# Redesigning a minibinder for PTS sugar transporter subunit IIA

The target is the bacterial PTS sugar transporter subunit IIA.

Target sequence: MRLSDFISKRLINLNLQAKGKKETLEELTDLLARQRIIPDREKMVNVLLERESLGSTGVGNGIAIPHTKTDLVKKITIVFGKSEKGIDFDSLDKNPVYLVFLIIAPEEAYETYLRVLARISRLLHEEKIRKGLRAAQSPRQVINLIRKEEKEAEE

Starting binder: SRISEEELDEAYRAFDEFMNRIIREYREESEGASREERRELADEYFRMIVAFLSAVERLIDEMQ

Modelled complex:
């Protein structure tokens, strides 16, 4: 399984305008609605906020990995967002978040969901990768960076 | 042998419980901590998240 096969250029926002957690989840969910991936934008935001209320997914080092399982999507869905100015995402280290990976899966997609979470977490733990994602200027550059790092990890 | 859907759901719920616990513990340990101390603690907790999920992926692979 390659992580780059689950990331679509149409689900990449390189210029998030949101300043807080709720606004970020709304902005990423709006992209899903515009792409007709979800039927109910407000329900999706509420499901994500309920998950966040259990514990922040702002894991430090400028990263958030909001995630949930819900049948509001028909297949595993990944949205990548980048903020230049930083987002107050209630992060563990109390620093701004610049990179957001939103991961949503259908209720029954347990294995793929867990594997995607594991691989995104490993990818983002590497400082070189975080710097490359922050520097990316196009969705194609994001996908190519991830693909290149997956290939190098295999070697 | 094969890992069931129930076992995978339990693994996911265990991950959520793990996340909730480490967030609570981190916030308690970082109260009053310096910026550098908070950064070090957050990095340690992120490393634990990576380790937990990596172990889950390995278990799935081994049970195939």
């Amino acid at each position: 399984m390659r992580l780059s096969d689950f990331i679509s250029k149409r689900l990449i926002n390189l210029n998030l305008q949101a300043k807080g957690k709720k606004e970020t989840l709304e902005e990423l969910t709006d992209l899903l609605a515009r792409q007709r991936i979800i039927p109910d934008r407000e329900k999706m935001v509420n499901v994500l906020l309920e998950r966040e209320s259990l514990g922040s997914t702002g894991v430090g080092n400028g990263i958030a990995i909001p995630h949930t399982k819900t049948d509001l999507v028909k297949k595993i869905t990944i949205v990548f967002g980048k903020s230049e100015k930083g987002i107050d995402f209630d992060s563990l280290d109390k620093n701004p978040v610049y990179l957001v990976f939103l991961i949503i899966a259908p209720e029954e997609a347990y294995e793929t969901y867990l594997r995607v979470l594991a691989r995104i977490s490993r990818l983002l733990h590497e400082e070189k990768i975080r710097k490359g994602l922050r520097a990316a200027q196009s969705p194609r550059q994001v996908i190519n960076l991830i693909r290149k790092e997956e290939k190098e990890a295999e070697e | 042998s094969r890992i069931s859907e129930e076992e995978l759901d339990e693994a996911y719920r265990a991950f959520d419980e793990f996340m909730n616990r480490i967030i609570r513990e981190y916030r308690e340990e970082s109260e009053g901590a310096s910026r550098e101390e908070r950064r070090e603690l957050a990095d340690e907790y992120f490393r634990m998240i990576v380790a937990f999920l990596s172990a889950v992926e390995r278990l799935i692979d081994e049970m195939q």

All structures and binding changes here were computed by a prediction model; none was measured.

## Step 1: Arg27→Ile + Glu57→Ala

Arg27→Ile + Glu57→Ala likely disfavors complex formation. In the starting binder, Arg27 formed a salt bridge with the target's Asp90, and Glu57 paired with the target's Arg115, Arg119 and Arg122. The variant could not be placed confidently on the target. Neither new side chain is charged, so either lost pairing could be responsible.

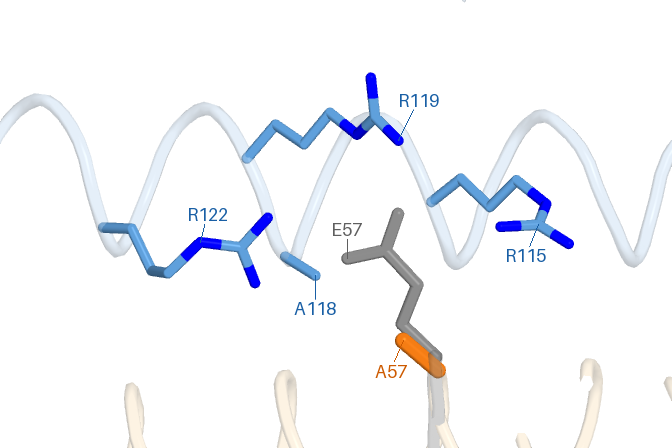
Glu57→Ala, laid onto the earlier design's pose near the target's Arg115, Arg119 and Arg122, with the old side chain gray, the new one orange and target residues blue. These views use one predicted model apiece and draw its polar contacts as dashes; the text follows the consensus of the predictions, so the two can differ.

## Step 2: Ile60→Ser

The Ile60→Ser variant was dropped, as it was predicted to bind worse. Ile60, on the binder's second helix, had rested against the target's Glu111, Leu114 and Arg115. With serine, no reliable binding arrangement emerged, suggesting that a small polar side chain cannot replace that hydrophobic bulk.

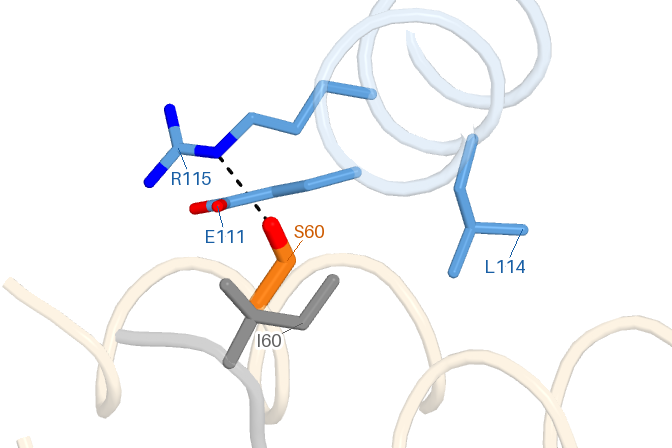
Ile60→Ser beside the target's Glu111, Leu114 and Arg115.

## Step 3: Tyr26→Ile + Ala42→Ile

Given Tyr26→Ile + Ala42→Ile, the model expected diminished binding. Tyr26 had lain against the target's Leu92 and Asp93 and hydrogen-bonded to the Leu92 backbone, while the binder's Ala42 also touched Asp93. The variant's placement was uncertain. Losing the ring or crowding this target loop could each explain that.

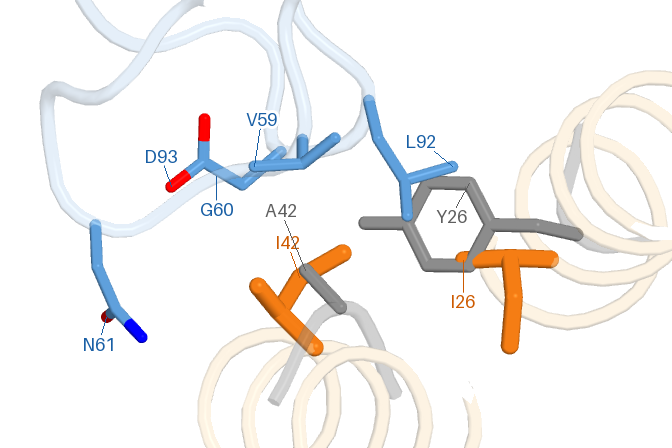
Tyr26→Ile + Ala42→Ile near the target's Asn61, Leu92 and Asp93.

## Step 4: Gln64→Asn

With Gln64→Asn, predicted binding was essentially preserved. The binder's last residue had only grazed the target's Glu111 and Arg115. Asparagine gained a hydrogen bond to Glu111, but such a bond at a chain end may be worth little. The starting design stayed in place.

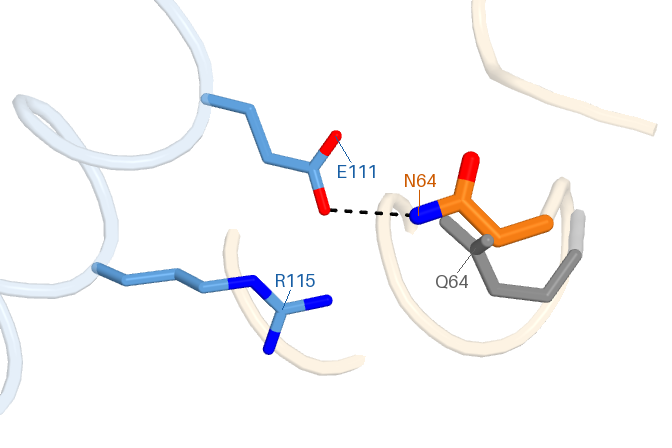
Gln64→Asn beside the target's Glu111 and Arg115.

## Step 5: Arg35→Leu + Glu57→Tyr

Arg35→Leu + Glu57→Tyr likely works against complex formation. The binder's Arg35 had scarcely reached the target's Asn95, whereas Glu57 was engaged with the target's arginine cluster. The model found no convincing fit. Replacing the acid with a bulky neutral ring is the more plausible cause, though it was not tested alone.

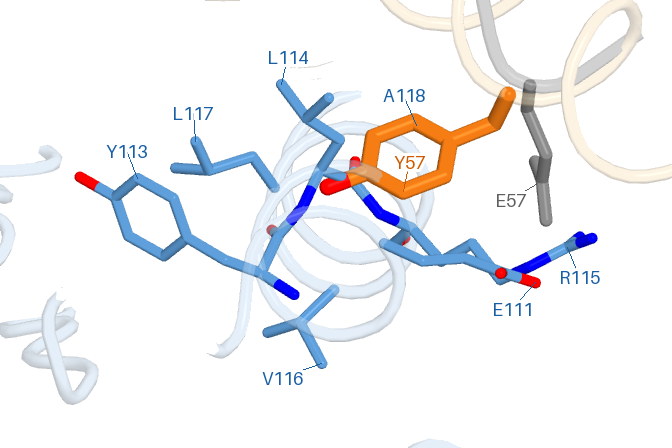
Glu57→Tyr, laid onto the earlier design's pose near the target's Leu114, Arg115 and Ala118.

## Step 6: Glu5→Phe + Arg47→Lys

The Glu5→Phe + Arg47→Lys variant brought no real predicted gain or loss and was not kept. Phenylalanine leaned on the target's Tyr110 as glutamate had, and lysine took over arginine's contact with the target's His125. Both positions appear to tolerate some variation.

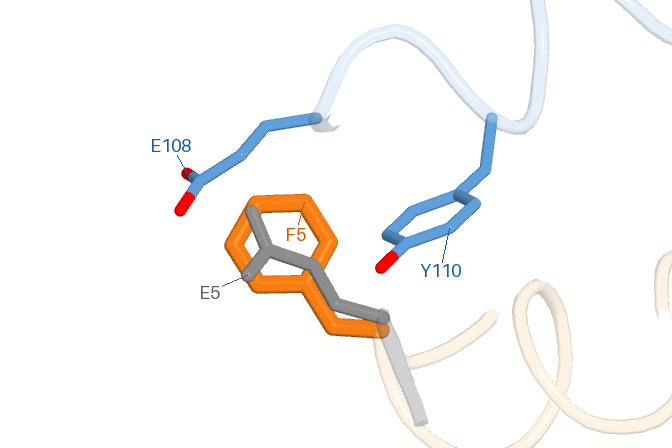
Glu5→Phe near the target's Glu108 and Tyr110.

## Step 7: Phe15→Thr + Ile60→Gln

Given Phe15→Thr + Ile60→Gln, the model expected weaker binding. The binder's Phe15 had only brushed the target's His67, while Ile60 covered the target's Leu114 and its neighbors. No dependable complex was predicted. This fits step 2, where position 60 also turned polar, but losing the Phe15 ring may have contributed.

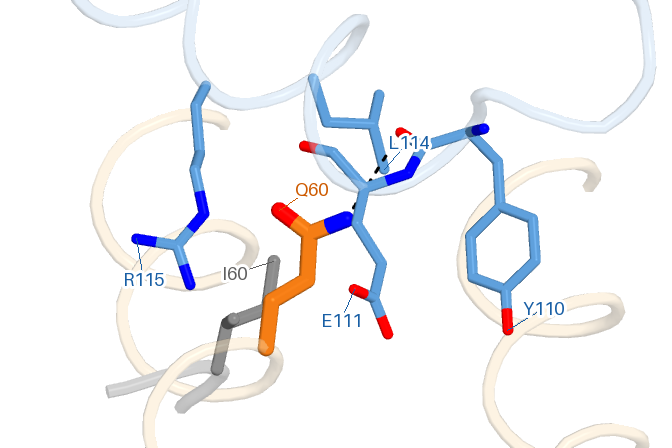
Ile60→Gln near the target's Glu111, Leu114 and Arg115.

## Step 8: Met19→Val + Phe52→Tyr

With Met19→Val + Phe52→Tyr, predicted binding fell. The binder's Met19 had made only glancing contact with the target's Arg51 and Val59, and Phe52 had no consistent partner on the target. These contacts do not explain why the variant lacked a confident placement; disturbed packing within the binder is one possibility.

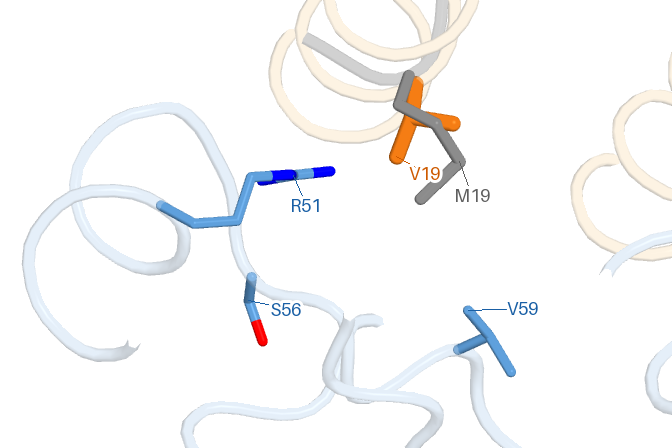
Met19→Val, laid onto the earlier design's pose near the target's Arg51, Ser56 and Val59.

## Step 9: Tyr26→Phe

Tyr26→Phe likely leaves complex formation about the same. Removing the hydroxyl ended the hydrogen bond to the backbone of the target's Leu92, but the ring still lay against Leu92 and Asp93. That bond therefore seems dispensable. The starting design remained the best design so far.

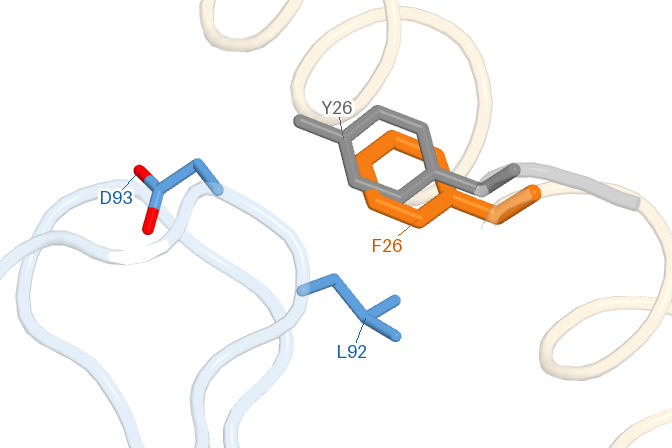
Tyr26→Phe against the target's Leu92 and Asp93.

## Step 10: Leu8→Lys + Glu57→Asn

The Leu8→Lys + Glu57→Asn variant was set aside for poorer predicted binding. Leu8, on the binder's first helix, had nestled against the target's Tyr110 and Glu111. The changes put a charge in that packing position and removed the one facing the target's arginines. Either might explain why the model could not settle on a complex.

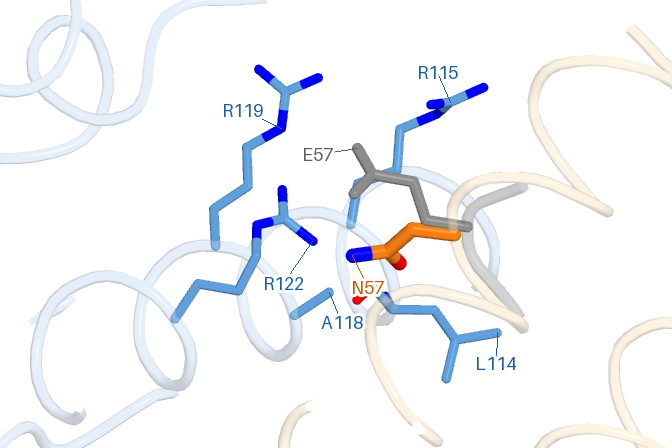
Glu57→Asn, laid onto the earlier design's pose near the target's Arg115, Arg119 and Arg122.

## Step 11: Ile49→Val + Glu57→Leu

Given Ile49→Val + Glu57→Leu, the model expected reduced binding. The binder's Ile49 had touched the target's Val59, and valine offers less reach. Leucine at 57 cannot form glutamate's salt bridges. The variant's position on the target was unresolved, as in every earlier variant lacking Glu57.

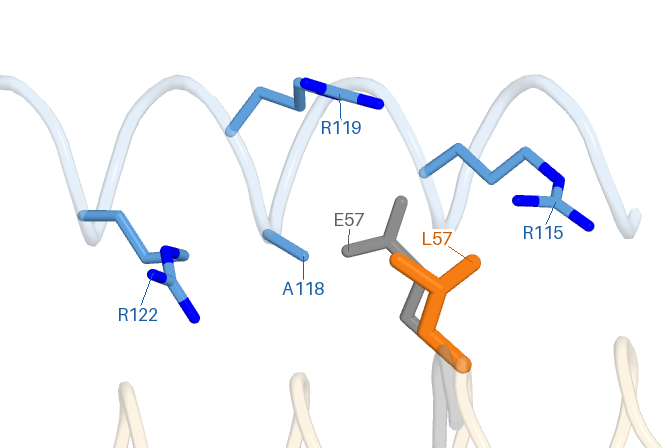
Glu57→Leu near the target's Arg115, Arg119 and Arg122.

## Step 12: Tyr12→Ile + Ser54→Asp

With Tyr12→Ile + Ser54→Asp, predicted binding was greatly enhanced. Tyr12 had lain against the target's Lys69 and Tyr113; isoleucine instead met Tyr110, Tyr113 and Leu114, a patch suited to a compact hydrophobic side chain. At binder position 54, a hydrogen bond to the target's Arg122 became a salt bridge.

Elsewhere, the binder's Leu8 reached the target's Leu114, Asp16 hydrogen-bonded to the target's His67, and Met19 met the target's Thr57, while Tyr26 lost its bond to the target backbone. Better packing and charge pairing may both have helped, but their shares cannot be separated. This became the best design so far.

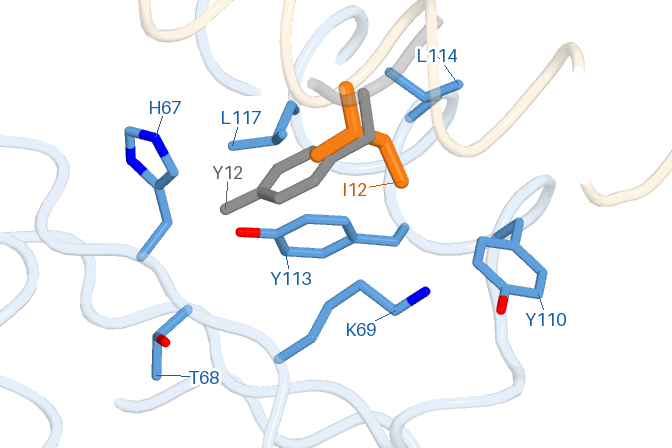
Tyr12→Ile among the target's Lys69, Tyr110, Tyr113 and Leu114.

## Step 13: Ala42→Leu + Glu57→Met

Ala42→Leu + Glu57→Met likely disfavors complex formation strongly. Leucine extended the binder's contact from the target's Asp93 to Gly60, Asn61 and Leu92. Methionine, however, kept only the target's Ala118 and lost all the arginine salt bridges. The binder's Leu8 and Ile60 also came away from the target's Leu114. The added packing apparently could not offset these losses.

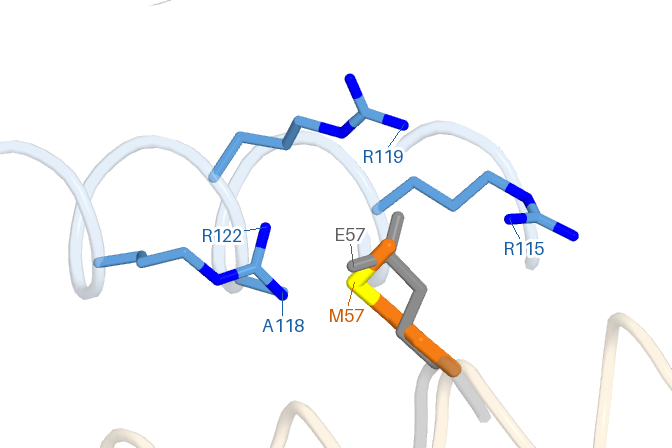
Glu57→Met near the target's Arg115, Ala118, Arg119 and Arg122.

## Step 14: Val50→Ser + Asp54→Gln

The Val50→Ser + Asp54→Gln variant was predicted to bind far worse and was discarded. Val50 had sat against the target's Ser121, Arg122 and His125; serine retained only Ser121. Glutamine touched Arg122 and hydrogen-bonded to the backbone of the target's Ala118, but the salt bridge was gone. The binder's Glu57 lost its bridge to Arg122 too. Despite new contacts from the binder's Ile12 and Phe46, thinner packing and an unpaired arginine probably proved costly.

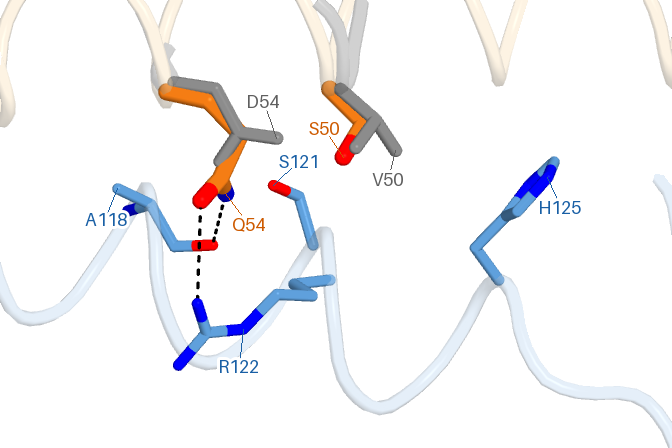
Val50→Ser + Asp54→Gln beside the target's Ala118, Ser121, Arg122 and His125.

## Step 15: Ile23→Lys

Given Ile23→Lys, the model expected improved binding. Isoleucine had touched the target's Ser56 and Leu92. Lysine kept only Leu92, and the binder's Met19 lost the target's Thr57, so the contacts do not explain the gain. A positive charge near the target's Asp90 may have helped. The change was carried forward.

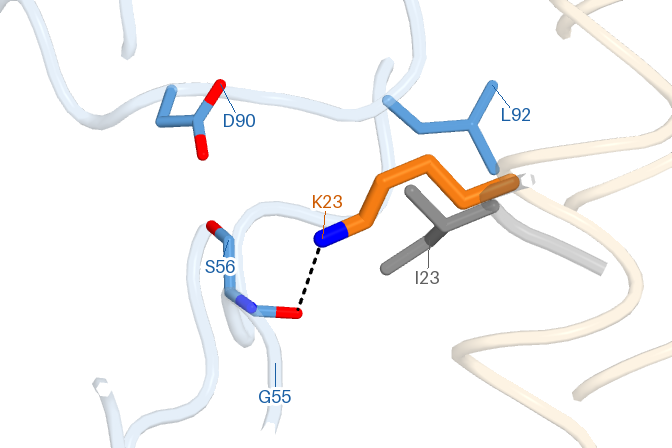
Ile23→Lys near the target's Ser56, Asp90 and Leu92.

## Step 16: Asp61→Ser

With Asp61→Ser, predicted binding dropped sharply. The binder's salt bridge to the target's Arg115 became a neutral hydrogen bond, and the binder's Phe15 lost contact with the target's Leu117. Since this change came alone, it is good evidence that the negative charge matters here. Asp61 stayed.

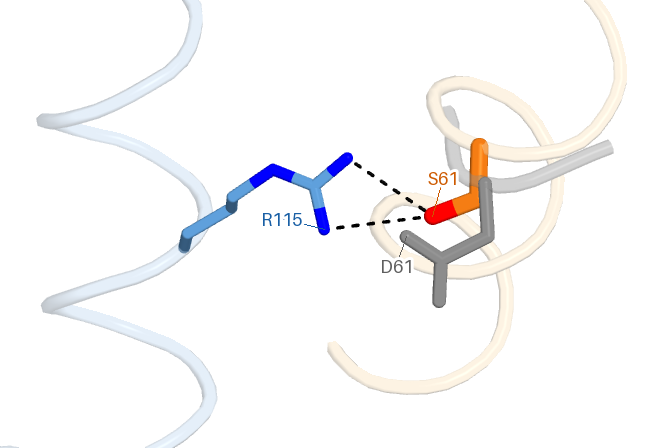
Asp61→Ser beside the target's Arg115.

## Step 17: Leu8→Ile + Glu57→Asp

Leu8→Ile + Glu57→Asp likely hinders complex formation severely. Leu8 had fitted against the target's Tyr110, Glu111 and Leu114, and Glu57 had spanned the target's arginine cluster. Although both changes were conservative, no trustworthy complex emerged. Aspartate may be too short despite its charge, or isoleucine's branching may fit poorly.

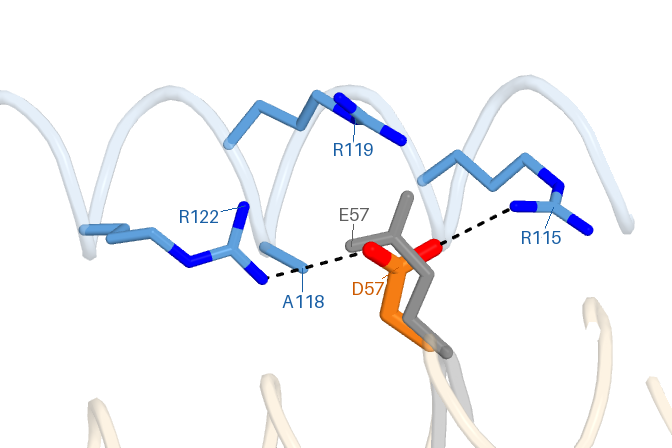
Glu57→Asp near the target's Arg115, Arg119 and Arg122.

## Step 18: Asp16→Ile + Ile49→Leu

The Asp16→Ile + Ile49→Leu variant was a keeper, with better predicted binding. Position 16 gave up a salt bridge to the target's Arg51 and a hydrogen bond to His67, and instead packed against Arg51 and Leu54. The binder's Leu49 still touched the target's Val59, and Met19 regained the target's Thr57. Hydrophobic contact may outweigh the lost polar bonds, though leucine's greater liking for helices could also contribute. Both changes entered the best design so far.

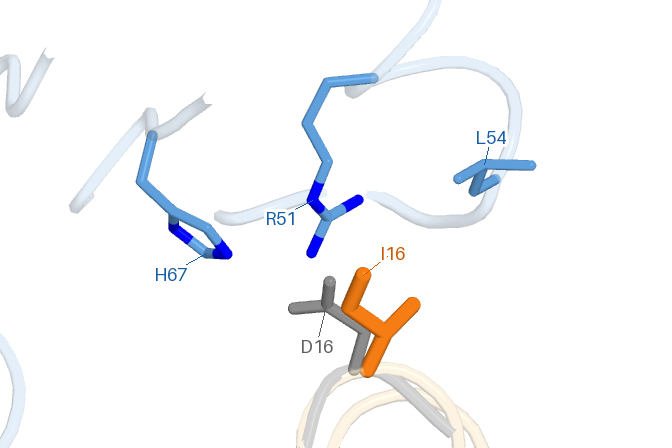
Asp16→Ile near the target's Arg51, Leu54 and His67.

## Step 19: Ile12→Glu + Phe15→Tyr

Given Ile12→Glu + Phe15→Tyr, the model expected poorer binding. Glutamate formed a salt bridge with the target's Lys69 and hydrogen bonds with Tyr110 and Tyr113, but no longer packed against Tyr113. The binder's Tyr15 kept the target's Leu117, and Leu8 and Asp9 gained hydrogen bonds to Tyr110. Meanwhile, the binder's Met19 and Glu57 lost the target's His67 and Ala118, respectively. The new bonds may not have repaid the cost of putting polar groups on a hydrophobic patch, and the variant was dropped.

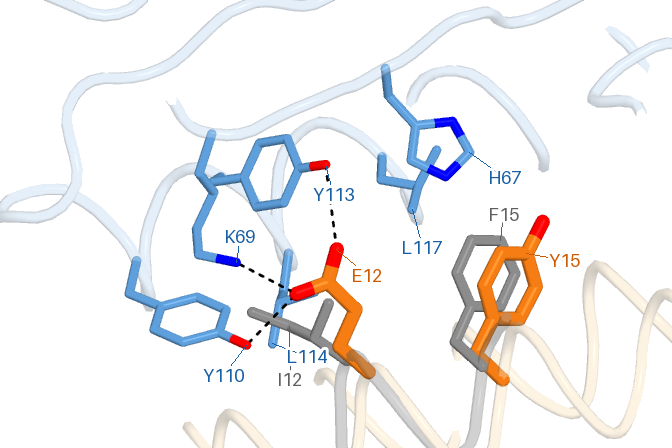
Ile12→Glu + Phe15→Tyr among the target's Lys69, Tyr110, Tyr113, Leu114 and Leu117.

## What this target wants from a binder

The best design overall came from step 18 and carried Tyr12→Ile + Asp16→Ile + Ile23→Lys + Ile49→Leu + Ser54→Asp. It had a confidently modelled interface and far better predicted binding than the start.

Final binder: SRISEEELDEAIRAFIEFMNRIKREYREESEGASREERRELADEYFRMLVAFLDAVERLIDEMQ

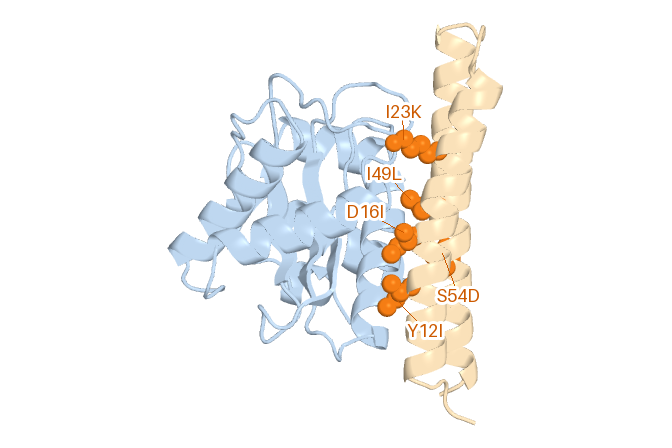
The final complex, with the target pale blue, the binder pale orange and side chains that differ from the start shown as orange spheres.

The predictions favor acidic side chains facing the target's Arg115, Arg119 and Arg122, supplied by the binder's Asp54, Glu57 and Asp61. Only Asp61 was tested alone, but every variant that replaced Glu57 fared worse, even with aspartate.

They also favor hydrophobic packing beside those charges. The binder's Leu8, Ile12 and Ile60 surrounded the target's Leu114, and Val50 met the target's Ser121, Arg122 and His125. The binder's Ile16 covered the target's Leu54, while Leu49 and the untested Phe46 covered the target's Val59.

At the target's Asp90–Asp93 loop, the favored arrangement had positive charges and a ring. In the final model, the binder's Lys23 and Arg27 both paired with Asp90, and Tyr26 lay against Leu92, where phenylalanine had served about as well.

The predictions argue against neutralizing the acids that face the arginine cluster, or putting polar side chains at binder positions 8, 12, 50 and 60, with Ile60 the clearest case. Extra hydrogen bonds did not make up for lost packing or charge.